A phenylalanine in a loop, just past the end of a helix, is the most distinctive residue of this site on a DUF7662 domain-containing protein from Paenibacillus. The binder is an antibody Fv. All structures and binding outcomes here are computed predictions, and none comes from an assay.

Target sequence: MNDYKPLGRYLFGQSKQTVTLTFEEVERILGFKLPPSATMQPHWWSNTILDSSSQSIAWLKAFWRVSRVELGQRKRVTFVRSEIA

Starting design: VH: EVQLLESGGGLVQPGGSLRLSCAASGFTFNSYLMSWVRQAPGKGLEWVSSISPSSSVIYYADSVKGRFTISRDNSKNTLYLQMNSLRAEDTAVYYCARGFSLDDYSPNGLGVWGQGTTVTVSS VL: QAVLTQPASLSASPGASASLTCTLRSGGNVRYIGIYWYQQKPGSPPQYLLRYYSDSDKQQGSGVPSRFSGSKDASANAGILLISGLQSEDEADYYCMILDVDSWVFGGGTKLTVL

Backbone model:
């Protein structure tokens, strides 16, 4: 089972207000490959919590939100520091 | 001057309840994450609970889940900790600590601490 | 859950340097985690010293002398607090902390004695 908490720990420790990571950088932080849905579907990165296994818990409960996802050639995700609501 | 002042500590029997308060001054309270951290006599620091500026995100240590409730009143610049079903191992000095601000680029972790209030749980 | 291990005590002479370690036993790679350091003197609340993530991403606490600095030992998976030019007032308990998504974790603390 994939554990996304390492991404939350990384973000929580950052001093910046905005953090941009390539998908490869995210994978290095996580220690495993992102699922195909994360690399092919922007909504995988949505700021919603559907259940206790939602990957978004990792960044939302660390007070970060996804502000931008760039699929295709760039393959990057941008986080901004923010309260969930 | 930024200040945090805890109150509400005291002697209580096991199974009892206490409510701690932390009065904040000298900063924009409603922009900061706030935390409770405790220290048992002769022991190290143990994080207890944290609450986001709007109270929309709340975390508890496993040791207190279901027994303690963190809250805040931003109109009164006050942080609270309601402690129920107290046990001997809850005996500690309880510190109020200010976390980072959503409006401040400088995340100092738990950068400002109060003087603490002592809770003693004893038969 | 993450676990931080610190030696229980350390002694050093006035004017020397002390290197306090904070080993991340579980919960990830220290390279990707910001490490916070606190000083506590008897009868007083903890005081924030500094945060260290990298040489380009670090912060000194307000009023904390520059002789306090942070670093990491990647091979030991550890954060390091370096105190140079030790003074008698540096005798205190020192705690490291990391911030986790659903928990905040302190090390057990190191008692520094300045002999």
């Amino acid at each position: 089972m994939n554990d996304y908490k390492p991404l939350g720990r990384y973000l929580f420790g950052q001093s910046k207000q905005t953090v941009t990571l390539t998908f490869e950088e995210v994978e290095r932080i996580l220690g495993f490959k992102l699922p195909p849905s994360a690399t092919m579907q922007p909504h995988w990165w949505s700021n919603t919590i559907l259940d206790s296994s939602s990957q978004s818990i990792a960044w939302l409960k660390a007070f970060w939100r996804v502000s931008r996802v760039e699929l295709g050639q760039r393959k990057r995700v941008t986080f901004v520091r923010s309260e969930i609501a | 001057e930024v200040q945090l002042l805890e109150s509400g500590g005291g002697l209580v029997q096991p199974g009892g309840s206490l409510r701690l308060s932390c009065a904040a001054s000298g900063f924009t309270f409603n922009s900061y994450l706030m935390s409770w951290v405790r220290q048992a006599p002769g022991k190290g620091l143990e994080w207890v609970s944290s609450i986001s500026p709007s109270s929309s995100v709340i975390y508890y240590a496993d040791s207190v889940k279901g027994r303690f409730t963190i809250s805040r009143d931003n109109s009164k610049n006050t942080l609270y900790l309601q402690m129920n079903s107290l046990r001997a191992e809850d005996t500690a000095v309880y510190y109020c600590a200010r976390g980072f601000s959503l409006d401040d680029y400088s995340p100092n972790g738990l950068g400002v601490w109060g003087q603490g209030t002592t809770v003693t749980v004893s038969s | 859950q993450a676990v931080l291990t610190q030696p229980a005590s350390l002694s050093a002479s006035p004017g020397a340097s002390a290197s306090l370690t904070c080993t991340l036993r579980s919960g990830g790679n220290v390279r990707y985690i910001g490490i916070y350091w606190y000083q506590q003197k008897p009868g007083s609340p903890p005081q924030y010293l500094l945060r260290y993530y990298s040489d380009s991403d670090k912060q000194q606490g307000s009023g904390v002398p520059s002789r306090f600095s942070g670093s990491k030992d990647a091979s030991a998976n550890a954060g390091i607090l370096l105190i140079s030019g030790l003074q008698s007032e540096d005798e205190a308990d020192y705690y490291c902390m990391i911030l986790d998504v659903d928990s905040w974790v302190f090390g057990g603390g190191t008692k520094l004695t300045v002999l």

Numbering runs sequentially along each chain and follows no antibody scheme.

Round 1 makes light L99D in CDR-L3. The starting design has no reliably modelled pose, so the leucine's contacts are unknown. The substitution is expected to hurt. The pose stays uncertain with aspartate, leaving no contacts to explain the loss.

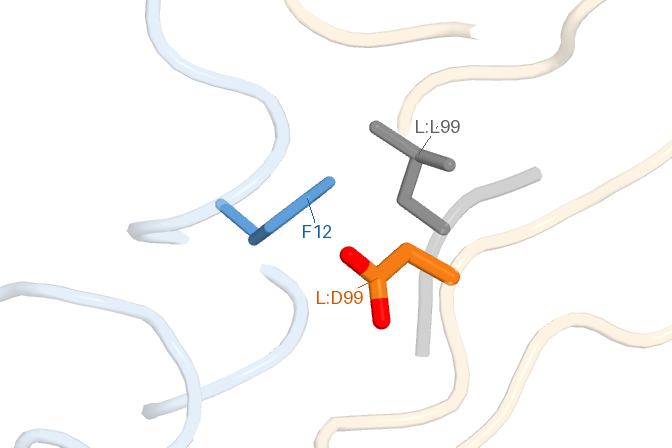
Light L99D near target Phe12, with the old side chain gray, the new one orange and the target's residues blue. Only one of the repeated predictions is pictured each time, with dashes for its possible hydrogen bonds; a bond that most other predictions lack is treated as absent in the text.

Round 2 tries heavy P53H in CDR-H2, where the proline likewise has no assignable partner. Predicted binding is reduced relative to the start. This variant cannot be placed with confidence either, and the cause remains open.

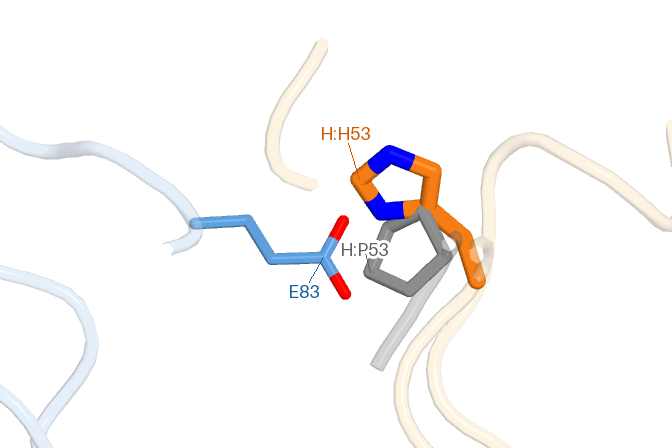
Heavy P53H beside target Glu83.

Round 3 changes the neighbouring serine, whose contacts are also unknown, with heavy S52V. The variant is predicted to bind worse. No dependable interface emerges to say why, and the start remains the running best.

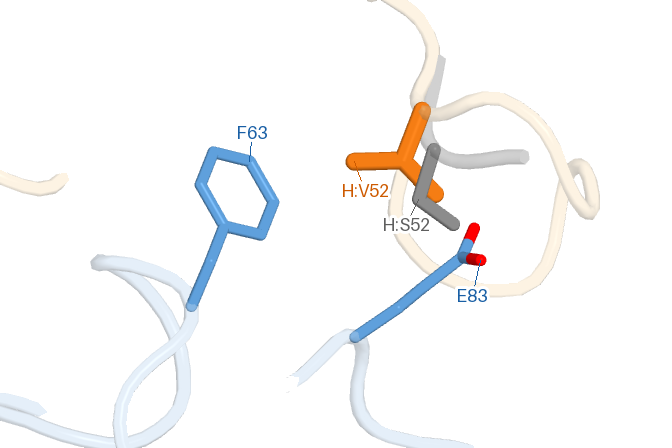
Heavy S52V with target Phe63 and Glu83.

Round 4 makes light G28F in CDR-L1, at a glycine with no established contacts. Predicted binding is greatly improved, and the variant becomes the running best. The complex now has a well-defined pose, with light Phe28 against target Arg9. An aromatic ring suits arginine's long chain and flat charged end, and probably supplies an anchor that glycine cannot.

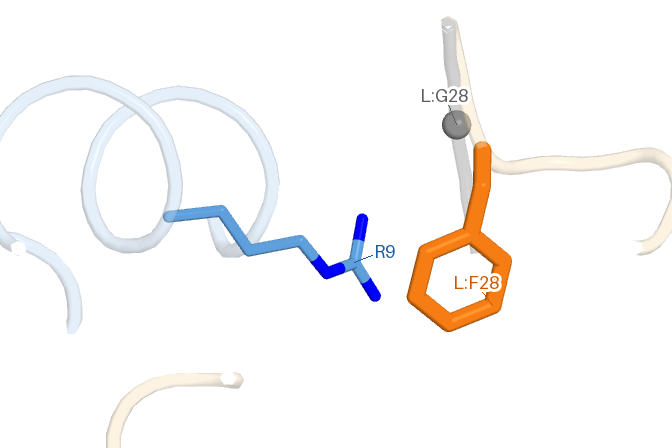
Light G28F beside target Arg9.

Round 5 tests light R51P, at a framework arginine that only grazes target Gly13. The substitution is predicted to be harmful. Proline keeps no stable target contact, although heavy Asp104 gains a backbone hydrogen bond to target Gln17 and heavy Asn108 bonds to the backbones of target Phe12 and Gln14. Proline may distort the framework strand at a cost these bonds do not repay.

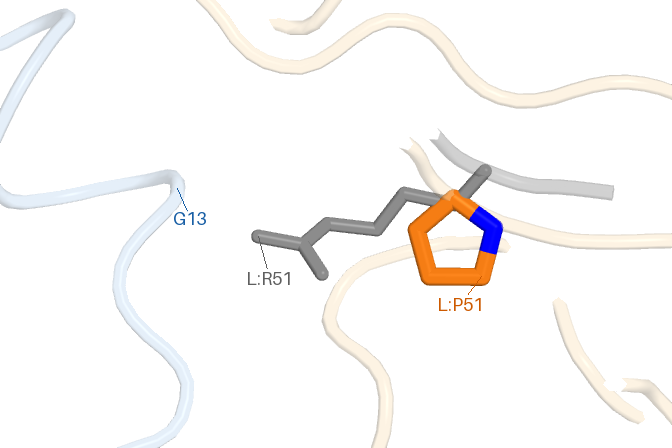
Light R51P near target Gly13.

Round 6 makes light Y32E in CDR-L1, where the tyrosine rests against target Tyr10, Arg28 and Ile29. This is expected to hurt badly. The binder loses its defined pose, plausibly because a charged carboxylate is a poor replacement for a ring covering a largely nonpolar helical surface.

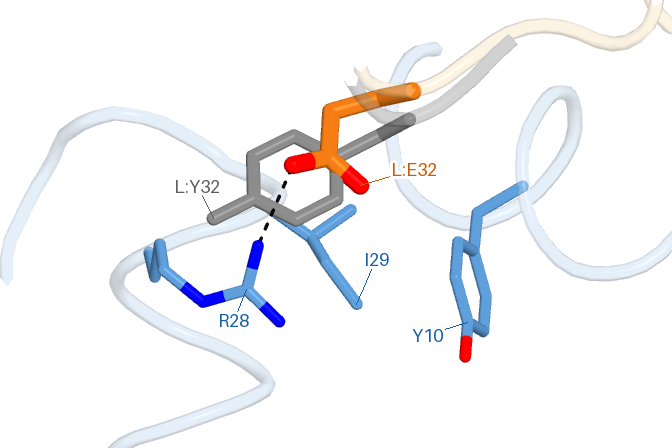
Light Y32E with target Tyr10, Arg28 and Ile29.

Round 7 replaces the same tyrosine, with the same partners, through light Y32I. The variant is predicted to bind far worse than the running best. Isoleucine retains target Ile29 but loses Tyr10 and Arg28. Taken with the glutamate result, this suggests that the position needs the ring's breadth and reach, beyond simple hydrophobicity.

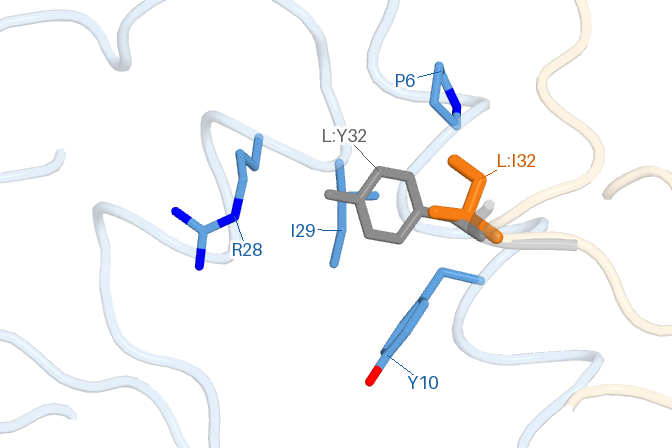
Light Y32I among target Pro6, Tyr10, Arg28 and Ile29.

Round 8 tries heavy L33M in CDR-H1, at a leucine touching target Phe63. Predicted binding is reduced. Methionine meets the same residue, so the contacts do not explain the difference, though its more flexible chain may be costlier to hold in place.

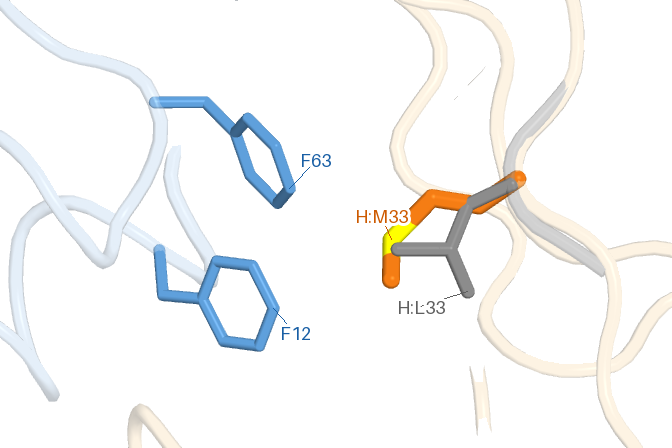
Heavy L33M near target Phe12 and Phe63.

Round 9 makes light L99F, at a leucine that lies against target Phe12 in the running best. The substitution is expected to help and is carried forward. Phenylalanine keeps that contact and adds target Ala62, probably filling the nonpolar space more fully. Elsewhere, heavy Val57 picks up target Ile84 and heavy Leu102 moves from target Phe63 to Ser82, while light Asp100 and Val101 lose their packing with target Arg9 and Lys61, respectively.

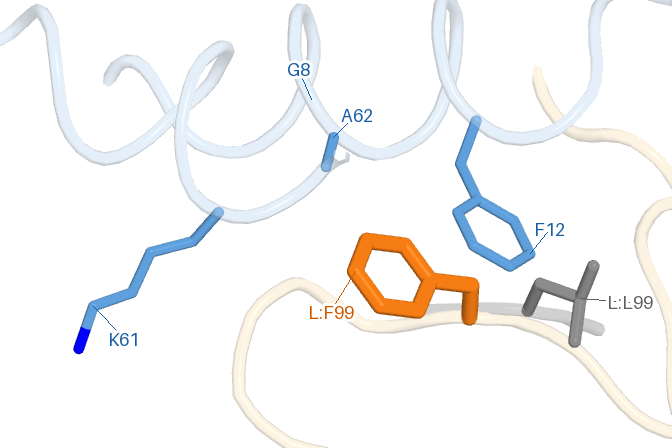
Light L99F with target Gly8, Phe12, Lys61 and Ala62.

Round 10 tests heavy V57L in CDR-H2, where valine contacts target Phe63 and Ile84. This variant is predicted to bind better and takes over as the running best. Leucine holds on to target Phe63 and trades Ile84 for Lys61. Its extra length may let it settle along the hydrocarbon part of the lysine.

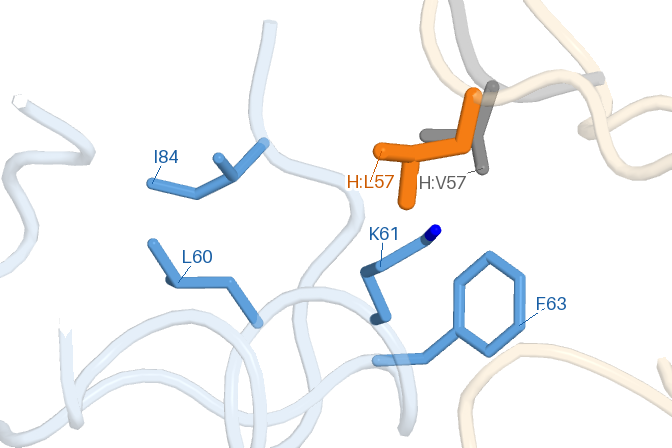
Heavy V57L among target Leu60, Lys61, Phe63 and Ile84.

Round 11 makes light Y53N in CDR-L2, at a tyrosine leaning on target Tyr10 and Gln14. Predicted binding is essentially unchanged, and the tyrosine stays. Asparagine merely brushes target Gly13 and Gln14, so this ring's packing seems to contribute little.

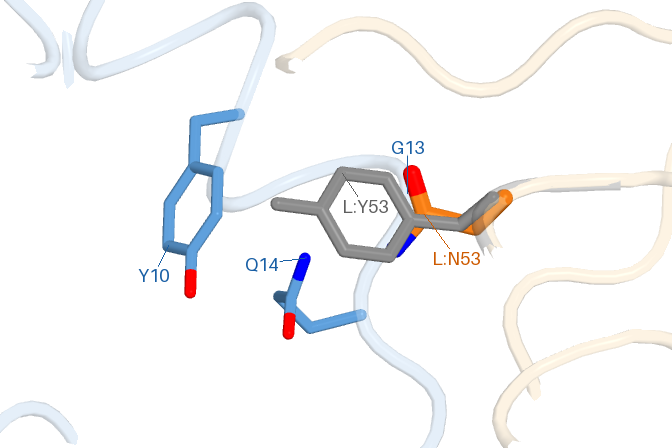
Light Y53N beside target Tyr10, Gly13 and Gln14.

Round 12 tries heavy L102Y in CDR-H3, where leucine meets target Ser82 and Glu83. The substitution is predicted to be harmless but brings no clear gain and is not kept. Tyrosine contacts target Phe63 and Glu83, and heavy Ser52 loses its packing with both. Heavy Leu57, light Asp57 and light Trp104 gain contacts with target Ile84, Ser15 and Phe63, respectively, so gains and losses may cancel.

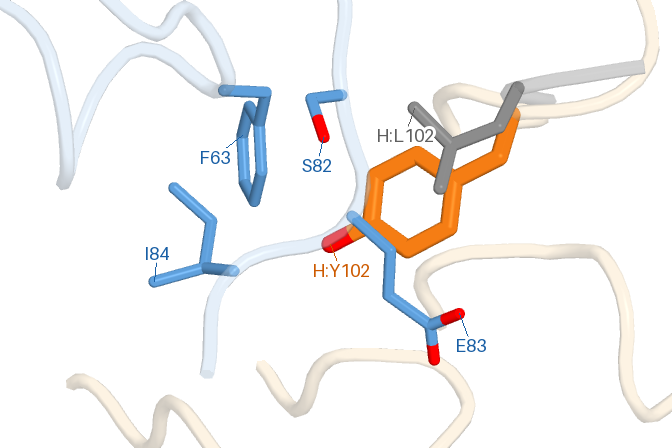
Heavy L102Y with target Phe63, Ser82, Glu83 and Ile84.

Round 13 makes light I33E in CDR-L1, at an isoleucine lying against target Arg9. The change is expected to hurt. Glutamate keeps the packing and adds a salt bridge to that arginine, but light Tyr36 loses target Phe12 and light Asp57 loses its hydrogen bond to the backbone of target Ser15. The ion pair probably cannot offset those losses and the cost of stripping water from a carboxylate.

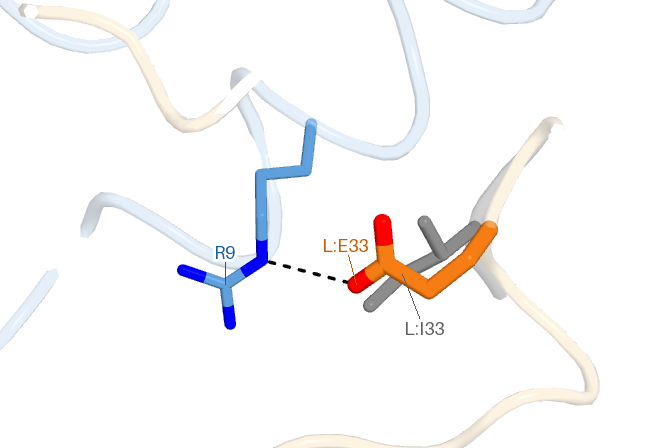
Light I33E beside target Arg9.

Round 14 tests light F99L, restoring leucine where phenylalanine touches target Phe12 and Ala62. Predicted binding is sharply reduced. Leucine reaches only target Phe12. Light Asp100 regains its packing with target Arg9, but heavy Pro53, Tyr59 and Leu102 lose target Glu83, Phe63 and Ser82, respectively. The larger ring thus appears to help seat the heavy chain as well.

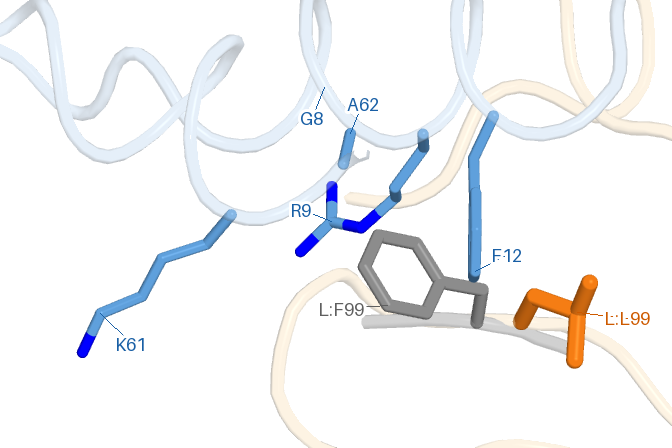
Light F99L with target Gly8, Arg9, Phe12, Lys61 and Ala62.

Round 15 makes heavy S54G in CDR-H2, where serine hydrogen-bonds to target Glu83 through both backbone and side chain. Predicted binding is about the same, and the running best stands. Glycine skims target Ile84 and Ala85, and heavy Ser52 lets go of target Phe63 and Glu83. New hydrogen bonds from heavy Ser56 to the backbone of target Ala85 may compensate.

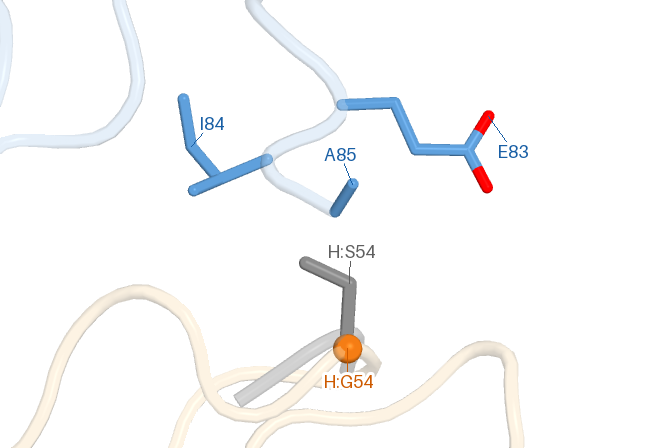
Heavy S54G near target Glu83, Ile84 and Ala85.

Round 16 tries heavy S54R, at the same serine bonded to target Glu83. The substitution is predicted to be roughly neutral and is not adopted. Arginine forms hydrogen bonds, packing and a salt bridge with that glutamate, which gains contacts from heavy Ser56 and loses heavy Pro53. Since glycine, serine and arginine fare alike, this end of the target may be flexible and solvated enough that extra contacts add little.

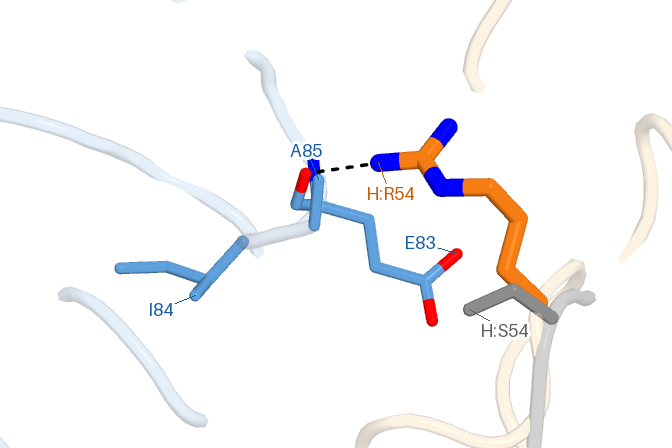
Heavy S54R near target Glu83, Ile84 and Ala85.

The best design overall is the one from round 10, carrying light G28F/L99F and heavy V57L. It is predicted to bind far better than the start, and its interface is modelled with confidence.

Final design: VH: EVQLLESGGGLVQPGGSLRLSCAASGFTFNSYLMSWVRQAPGKGLEWVSSISPSSSLIYYADSVKGRFTISRDNSKNTLYLQMNSLRAEDTAVYYCARGFSLDDYSPNGLGVWGQGTTVTVSS VL: QAVLTQPASLSASPGASASLTCTLRSGFNVRYIGIYWYQQKPGSPPQYLLRYYSDSDKQQGSGVPSRFSGSKDASANAGILLISGLQSEDEADYYCMIFDVDSWVFGGGTKLTVL

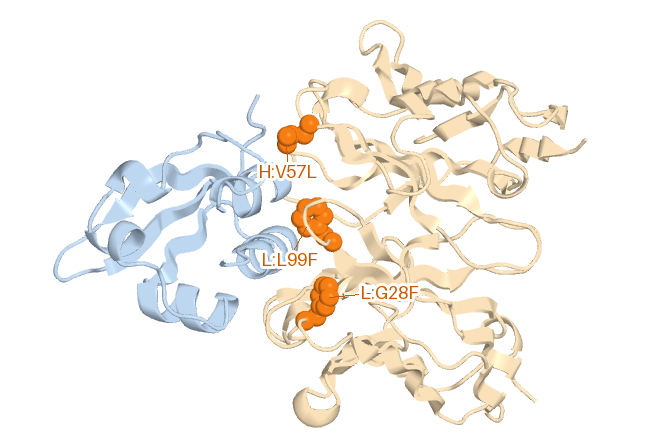
The whole final complex, with the target pale blue, the binder pale orange and the side chains that differ from the start as orange spheres.

Against this target, the predictions favor aromatic rings from the light chain laid on the helices: Phe28 on target Arg9, Tyr32 across target Tyr10, Arg28 and Ile29, and Phe99 on target Phe12 and Ala62. Around target Phe63 they favor leucine, over methionine at heavy 33 and over valine at heavy 57. Light Asp100 forms a modelled salt bridge with target Arg9, as does light Asp102 with target Lys5 and Lys61, though no round tests their worth.

Light 53, heavy 54 and heavy 102 tolerate the substitutions tried, with no predicted gain. The predictions argue against acidic residues at light 32, 33 and 99, smaller aliphatic side chains at light 32 and 99, and proline at light 51. Heavy Ser52 and Pro53, both beside target Glu83, are best retained, although each is tested only in the starting design. Overall, well-fitted aromatic and nonpolar packing does more for predicted binding here than an added salt bridge.